Scientist: The target is cytidine deaminase from a Clostridiaceae bacterium: MTRDLLIERAREAAERAYAPYSGFKVGAALLTANQKVFSGCNVENASYGATVCAERAAVCAAVAHGENSFTQIAVVALSAGQLQLAHPCGICRQVLAEFASPDLLIHLLDPDEGLQTLRFGDIFPLAFEL
The starting binder is an antibody Fv: VH: EVQLVESGGSVVQPGRALRLSCAASGITFIVFLDYWVRQAPGKGLEWLGVIYIITRRIYYADSVKGRFTISRDNSKNTLYLQMNSLRIEDTAVYYCAKLEYEEDDVSDFKEVWGQGTTVTVSS VL: QSVLTQPRSVSGSPGQSVTISCTGTSSDVGRDFFVSWYQQHPGKAPKFMIYDDSKRASGVPDRFSGSKSGNTASLIISGLQAEDEADYYCSSDKYNRPDVFGGGTQLTVL

The predicted pose of the binder on its target:
């Protein structure tokens, strides 16, 4: 139930992405410890350093609403309307690591293998800490 | 309170078509899924197909893919099952179901079922 | 292929506890899949009882609980009552496909 809801929210958000330069649309849906869902999509910029990834946009939306503890995230990518598998990039993993434990669940939708769930600690074991 | 009422079940010959309806009332939360399930006499539950409301994507069980079609009429709050090329093994009670959630509290999913409508396929 | 195996029947006396198992492969039951449980009385529609392995649906008594370990999900009914006599189905959550139901378990309260 919950995982499918997050995937559907991420998929809807991906459709709204602003990706005129790459055509690679990504959506994210973030579940907070208070059982709230925040969506985000990538917003590209001609200066790639100013591009905002979907996961970061979702984190920003959640934090702006007073939510800063996360338990699950779904990430869905579309290219020309077709599913593509996308893992969170290194910058987005570090953004998530600021707020989430290694037990954060990451749900991905693979066009060939279907729904996959990863543990954050298994894909980002050496997060930067100060 | 959500209530679902199925209709359109009858006795038909093999090869014919039949359309089932599922009228919904009292929806207060967000509908996430609409689906159809059947149960042959003395058998277990068989899942037929689903509409994911958010993305409007529809998926079917292999046993009915190509013969059955699910659709919605939002103006009537009604879910439909169009059954074509009916076979004797399609004889069952047909249920509709809806899964609902609250936008800001996804810990409380509610799933409501209709009471079913009977389809009998016999020569 | 995905198959959810349930015992054909279980029985218990009023006030006792029973466990109904639902066993599949790691692709049907495990970390990547979630299990729901349904109760069905004779001649009635199924009732949504448990979802996401262990979460109770609204209005379901707390004597009903769900768990999952390895490839086996379990529905545990404590303090059995006469009205608990019904058929019980497990179901696995599969995105982009219709869910798979177990074969069902008939619970008799003696």
């Amino acid at each position: 139930m919950t995982r499918d809801l997050l995937i559907e929210r991420a998929r809807e958000a991906a459709e709204r992405a602003y990706a005129p330069y790459s055509g690679f649309k990504v959506g994210a849906a973030l579940l907070t410890a208070n059982q709230k869902v925040f969506s985000g999509c990538n917003v590209e910029n001609a200066s790639y350093g100013a591009t905002v990834c979907a996961e970061r946009a979702a984190v920003c939306a959640a934090v702006a609403h007073g939510e800063n503890s996360f338990t699950q995230i779904a990430v869905v990518a579309l290219s020309a309307g077709q599913l593509q598998l996308a893992h969170p990039c290194g910058i987005c993993r570090q953004v998530l690591a600021e707020f989430a434990s290694p037990d954060l669940l990451i749900h991905l939708l693979d066009p060939d293998e279907g729904l996959q769930t990863l543990r954050f600690g298994d894909i980002f074991p050496l997060a930067f800490e100060l | 309170e959500v209530q679902l009422v199925e209709s359109g079940g009858s006795v038909v010959q093999p090869g014919r078509a039949l359309r089932l309806s599922c009228a919904a009332s009292g929806i207060t939360f967000i509908v996430f899924l609409d689906y159809w399930v059947r149960q042959a006499p003395g058998k277990g539950l068989e899942w037929l197909g689903v509409i994911y409301i958010i993305t409007r994507r529809i998926y079917y069980a292999d046993s009915v893919k190509g013969r059955f079609t699910i659709s919605r009429d939002n103006s009537k709050n009604t879910l439909y099952l169009q059954m074509n090329s009916l076979r004797i093994e399609d004889t069952a009670v047909y249920y509709c179901a809806k899964l609902e959630y609250e936008e800001d509290d996804v810990s409380d999913f509610k799933e409501v079922w209709g009471q079913g409508t009977t389809v009998t396929v016999s020569s | 292929q995905s198959v959810l195996t349930q015992p054909r029947s279980v029985s218990g006396s009023p006030g006792q506890s029973v466990t109904i198992s639902c066993t599949g492969t790691s692709s049907d039951v495990g970390r990547d899949f979630f299990v729901s449980w349904y109760q069905q009385h004779p001649g009635k529609a199924p009732k949504f009882m448990i979802y996401d392995d262990s979460k109770r649906a609204s209005g379901v008594p707390d004597r009903f609980s769900g768990s999952k370990s390895g490839n086996t999900a379990s529905l545990i009914i404590s303090g059995l009552q006469a009205e608990d006599e019904a058929d019980y189905y497990c179901s696995s959550d599969k995105y982009n496909r219709p869910d798979v139901f177990g074969g069902g378990t008939q619970l008799t309260v003696l």
How does it sit?

Colleague: Every structure and binding outcome here is a computed prediction, with no assay behind it. Binder residues are marked HC or LC, for heavy or light chain, and numbered sequentially along each chain.

The Fv surrounds the target's N-terminal helix. CDR-H1 and CDR-H2 cover the stretch from Asp4 to Glu12, while CDR-H3 meets target Met1, Leu5 and Arg9 and reaches the strand at Gln35. The light chain holds the target's first residues, and LC Tyr95 lies against target Ile7, Glu8, Leu109 and Leu115. Each step starts from the best design so far, the parent.

Scientist: The first step is LC D52L in CDR-L2. The aspartate hydrogen-bonds to target Thr2 and the Met1 backbone. What happens?

Colleague: Predicted affinity decreases sharply, so the parent stays. The variant cannot be placed reliably on the target. Leucine's side chain cannot accept hydrogen bonds, so an anchor at the N-terminus is probably lost.

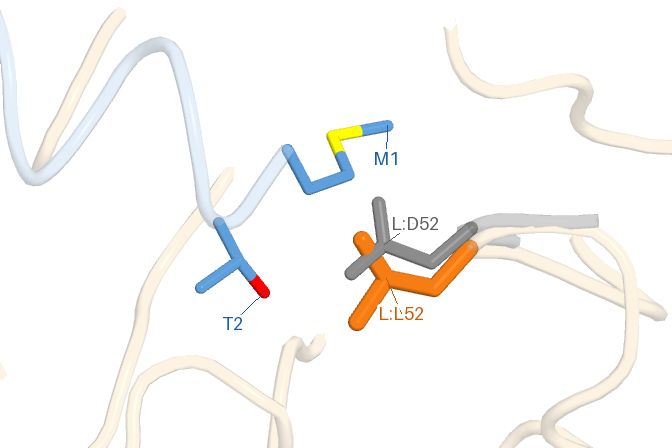
LC D52L laid onto the parent's pose, with the old side chain gray, the new one orange, and target Met1 and Thr2 blue. In every panel, a dashed line is a polar contact in that particular model; the discussion ignores those that don't recur across predictions.

Scientist: What about HC I30R with HC F109M? The CDR-H1 isoleucine has no lasting contact, and the CDR-H3 phenylalanine rests against target Met1, Thr2 and Leu5.

Colleague: Predicted binding is improved, and both substitutions carry forward. HC Arg30 grazes target Glu12, and HC Met109 keeps the Met1 and Leu5 contacts. HC Asp104 gains a salt bridge to target Arg9 and a backbone hydrogen bond with Val37, while HC Asp105 meets target Lys36. Flexible methionine may let the loop settle along the strand, but neither substitution can be credited alone.

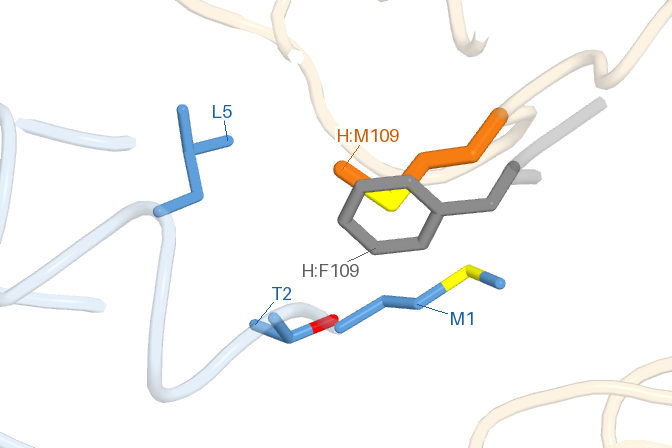
HC F109M with target Met1, Thr2 and Leu5.

Scientist: Next come HC V106Q and LC D93K. The CDR-H3 valine contacts target Leu5, Gln35 and Val37, pairing backbones with Gln35. The CDR-L3 aspartate hydrogen-bonds with target Met1 and Arg3, near Asp4.

Colleague: Predicted binding is greatly reduced. HC Gln106 touches only target Gln35, without the backbone bond, and LC Lys93 simply leans on target Met1. The recent gains at HC Asp104 and Asp105 vanish. Losing a compact hydrophobic residue plausibly unseats CDR-H3, though the lysine may contribute.

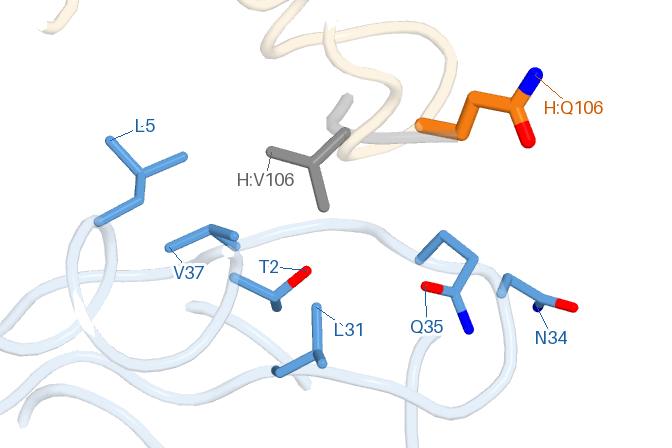
HC V106Q among target Leu5, Gln35 and Val37.

Scientist: And HC R57T in CDR-H2? That arginine lies against target Arg11, positive beside positive.

Colleague: Predicted affinity decreases. Threonine hardly reaches target Arg11, although HC Tyr52 picks up target Asp4. Arginines can stack despite their charge, so the packing may be worth more than the repulsion costs.

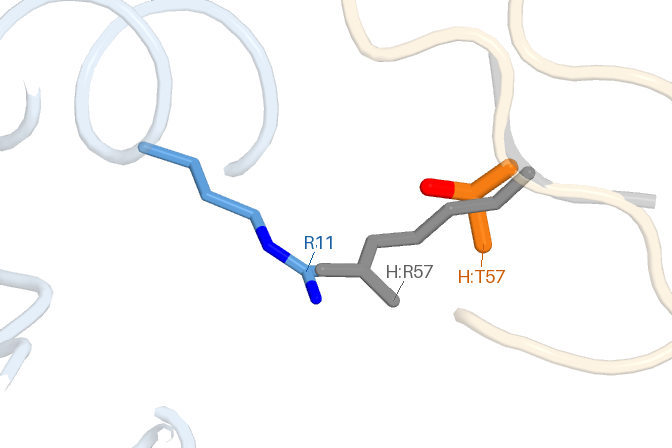
HC R57T beside target Arg11.

Scientist: How about HC E111V with LC K55Q? The CDR-H3 glutamate brushes target Met1, and the CDR-L2 lysine hydrogen-bonds to target Gln35.

Colleague: Predicted binding is essentially unchanged, and the parent stands. The valine still brushes target Met1, while the Gln35 bond goes, as does a backbone bond from HC Thr55 to target Glu8. Those bonds appear dispensable here.

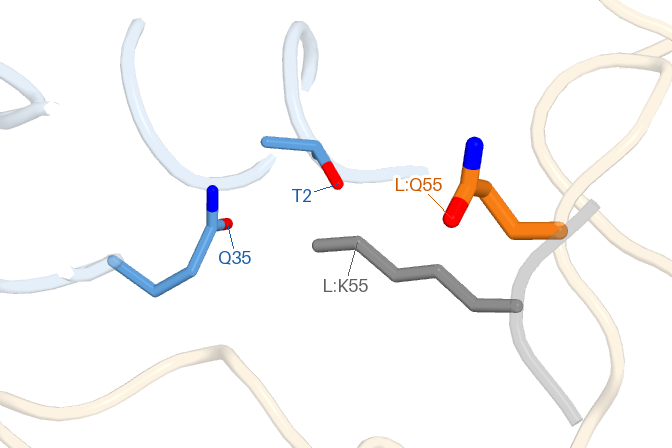
LC K55Q with target Thr2 and Gln35.

Scientist: Then HC R57V with LC K55D, replacing the residues that meet target Arg11 and Gln35?

Colleague: This pair reduces predicted binding. Valine only skims target Arg11, and aspartate finds no stable partner. The shorter reach echoes the threonine result, though the charge reversal could also matter.

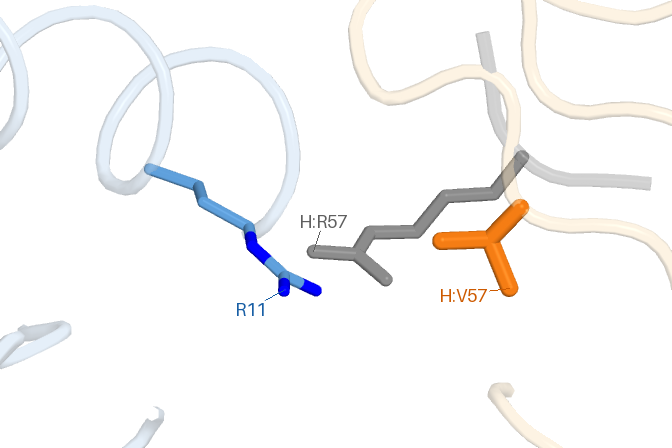
HC R57V beside target Arg11.

Scientist: What does HC Y101L do? This CDR-H3 tyrosine sits against target Leu5.

Colleague: It decreases predicted affinity. Leucine still touches target Leu5, but HC Val106 loses its packing with target Leu5 and Val37. Gains elsewhere, including a salt bridge from LC Asp93 to target Arg3, don't compensate. The ring may brace the loop.

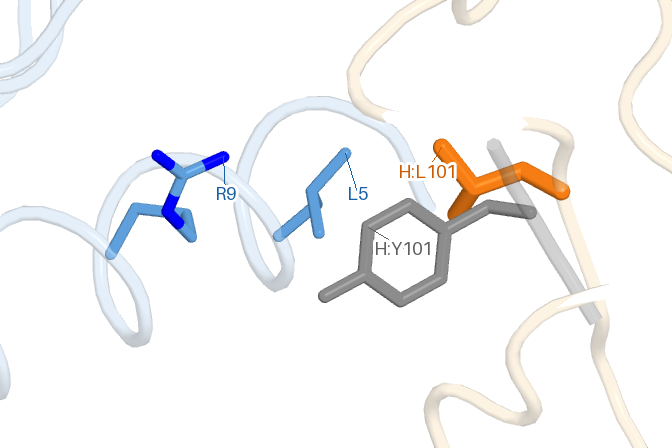
HC Y101L with target Leu5 and Arg9.

Scientist: And LC D93P, at the aspartate bonded to target Met1 and Arg3?

Colleague: Predicted binding stays about level, so it isn't kept. Proline gives up those bonds and just grazes target Asp4, and HC Thr55 loses its backbone bond to target Glu8. Relief from repulsion with Asp4 may offset the losses.

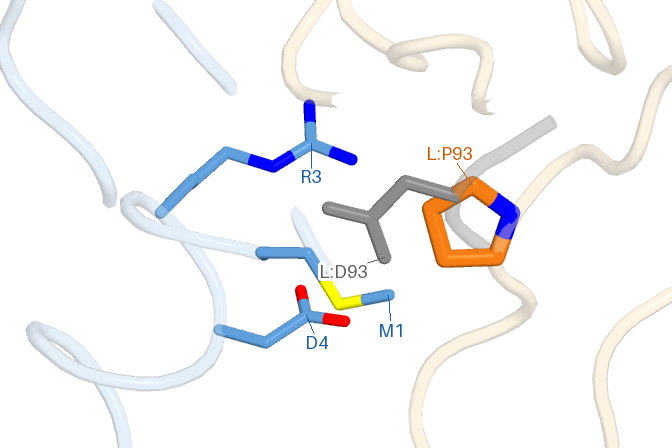
LC D93P with target Met1, Arg3 and Asp4.

Scientist: Next is HC E103Q with LC N96D. The CDR-H3 glutamate's backbone bonds to target Arg9, and the CDR-L3 asparagine lightly touches target Arg11 and Leu109.

Colleague: Predicted affinity is much the same, and neither carries forward. Glutamine preserves the backbone bond, which presumably needs no side-chain charge. The aspartate has no persistent contact, but there is little to lose there.

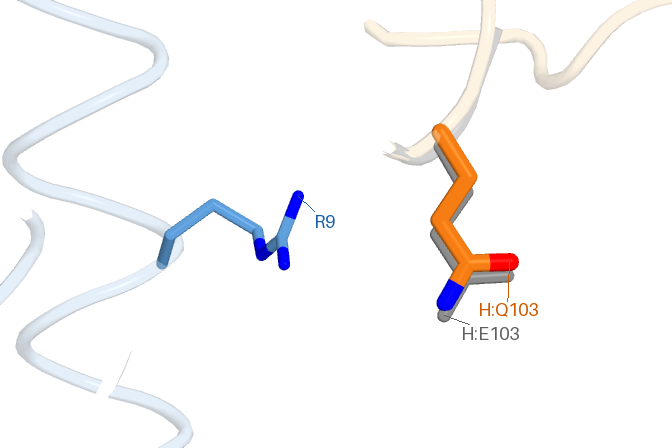
HC E103Q beside target Arg9.

Scientist: What about HC D105E? This CDR-H3 aspartate lies against target Lys36 in a salt bridge.

Colleague: Predicted binding is reduced. Glutamate keeps the charge but loses the bridge, making only glancing contact with target Gln35 and Lys36. One extra methylene seems to spoil the geometry.

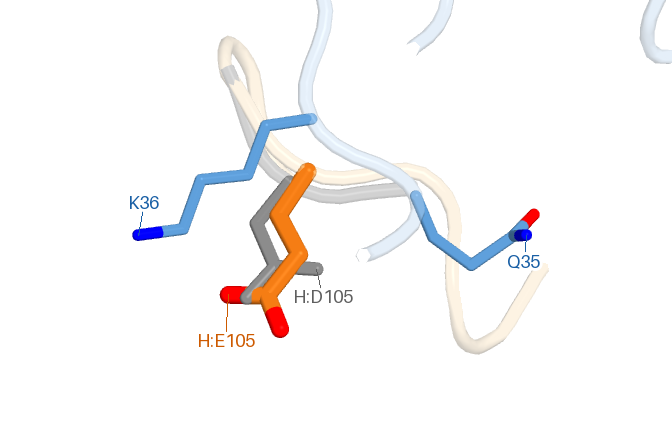
HC D105E with target Gln35 and Lys36.

Scientist: And LC D32Y in CDR-L1, where the aspartate's backbone bonds to target Arg3?

Colleague: There is no real change in predicted binding, so the parent remains. Tyrosine keeps that bond and adds contact with target Leu105 and Thr117. The contacts don't explain why this brings no benefit.

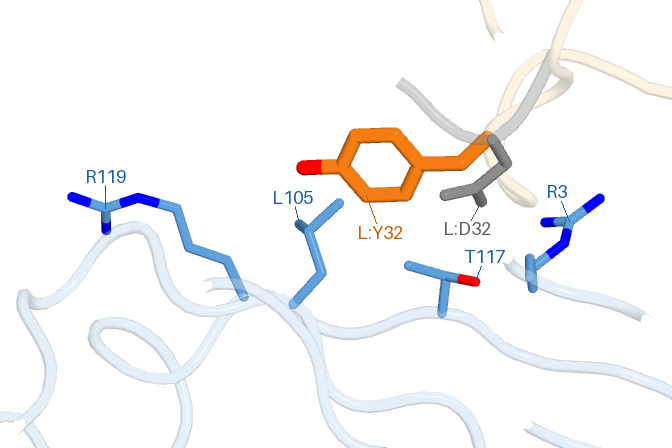
LC D32Y with target Arg3, Leu105 and Thr117.

Scientist: In the same loop, LC F34L replaces a phenylalanine resting on target Arg3. How does that fare?

Colleague: Predicted binding is effectively unchanged, and leucine isn't retained. It also rests on target Arg3, suggesting that the ring is unnecessary.

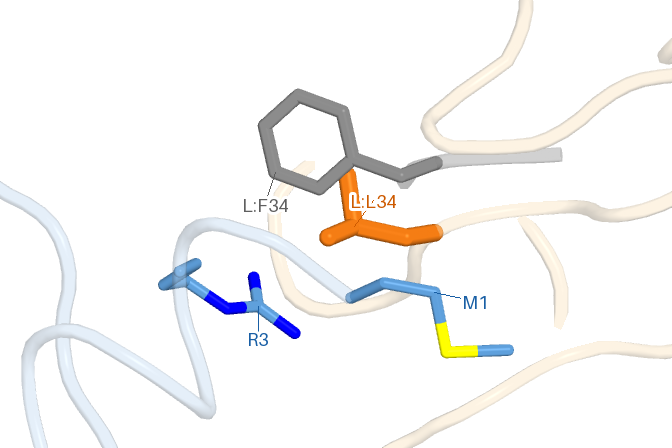
LC F34L with target Met1 and Arg3.

Scientist: Now HC F32A with HC D105L. The CDR-H1 phenylalanine covers target Asp4, Leu5 and Glu8, and the aspartate pairs with target Lys36.

Colleague: Predicted affinity decreases steeply. Alanine scarcely reaches target Glu8, and leucine meets target Gln35 instead of Lys36. HC Leu33 and Tyr52 gain contact with target Asp4, while HC Ile54 and Arg57 lose target Arg9 and Arg11, respectively. Both helix coverage and the salt bridge probably matter, but their shares can't be separated.

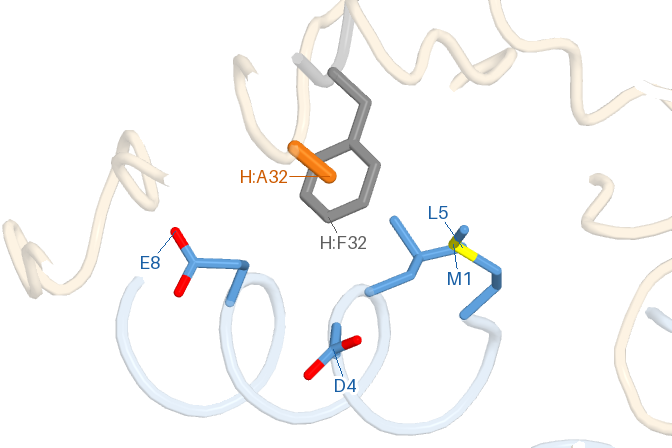
HC F32A with target Asp4, Leu5 and Glu8.

Scientist: What about LC F34D, again replacing the ring against target Arg3?

Colleague: Predicted affinity increases, making this the parent. Aspartate stays against target Arg3, forms a salt bridge with it and hydrogen-bonds to the Met1 backbone. LC Arg31 takes over the backbone bond to target Arg3 from LC Asp32, which now bonds to the target Thr117 backbone. Since leucine makes no difference here, the polar pairing likely explains the gain, despite like charges between LC Asp34 and target Asp4, and LC Lys68 and target Arg3.

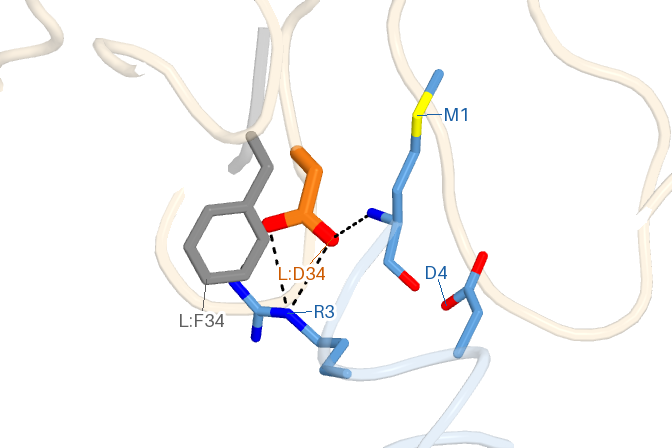
LC F34D with target Met1, Arg3 and Asp4.

Scientist: And HC D105W with LC N96Y? The aspartate bridges to target Lys36, and the asparagine skims target Arg11 and Leu109.

Colleague: Together they reduce predicted binding. Tryptophan lies against target Asn34 and Lys36, while tyrosine bonds to target Arg11 and contacts Leu83 and Leu109. HC Arg30 pairs with target Glu12 but nears the positive Arg9. HC Asp104's salt bridge to target Arg9 disappears along with the Lys36 bridge, and those losses may outweigh the gains.

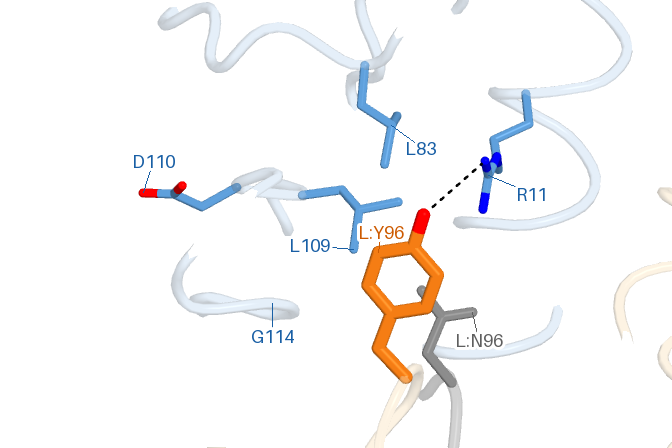
LC N96Y with target Arg11, Leu83 and Leu109.

Scientist: Which design is best overall?

Colleague: The one carrying HC I30R, HC F109M and LC F34D. Its predicted binding is improved over the start, and its interface is modelled with confidence.
Its sequence is: VH: EVQLVESGGSVVQPGRALRLSCAASGITFRVFLDYWVRQAPGKGLEWLGVIYIITRRIYYADSVKGRFTISRDNSKNTLYLQMNSLRIEDTAVYYCAKLEYEEDDVSDMKEVWGQGTTVTVSS VL: QSVLTQPRSVSGSPGQSVTISCTGTSSDVGRDFDVSWYQQHPGKAPKFMIYDDSKRASGVPDRFSGSKSGNTASLIISGLQAEDEADYYCSSDKYNRPDVFGGGTQLTVL

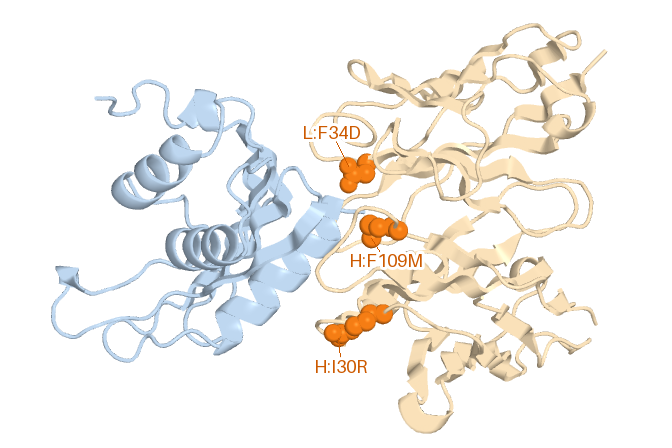
The final complex, with the target pale blue, the binder pale orange, and HC I30R, HC F109M and LC F34D as orange spheres.

Scientist: So what does this target want from a binder?

Colleague: The predictions favor short acidic side chains at specific sites: LC Asp52 and Asp34 at the target's first three residues, HC Asp104 at target Arg9, and HC Asp105 at target Lys36. Along the helix they favor aromatics at HC Phe32 and Tyr101, compact hydrophobic HC Val106, and the long reach of HC Arg57. HC Arg30 and Met109 are favored as a pair. HC Thr55 and LC Tyr95 hydrogen-bond to target Glu8, though no substitution tests them.

They argue against leucine at LC 52, short side chains at HC 57, and larger ones at HC 105, even with the same charge. Extra contact alone doesn't reliably raise predicted affinity, particularly when it costs CDR-H3 its salt bridges.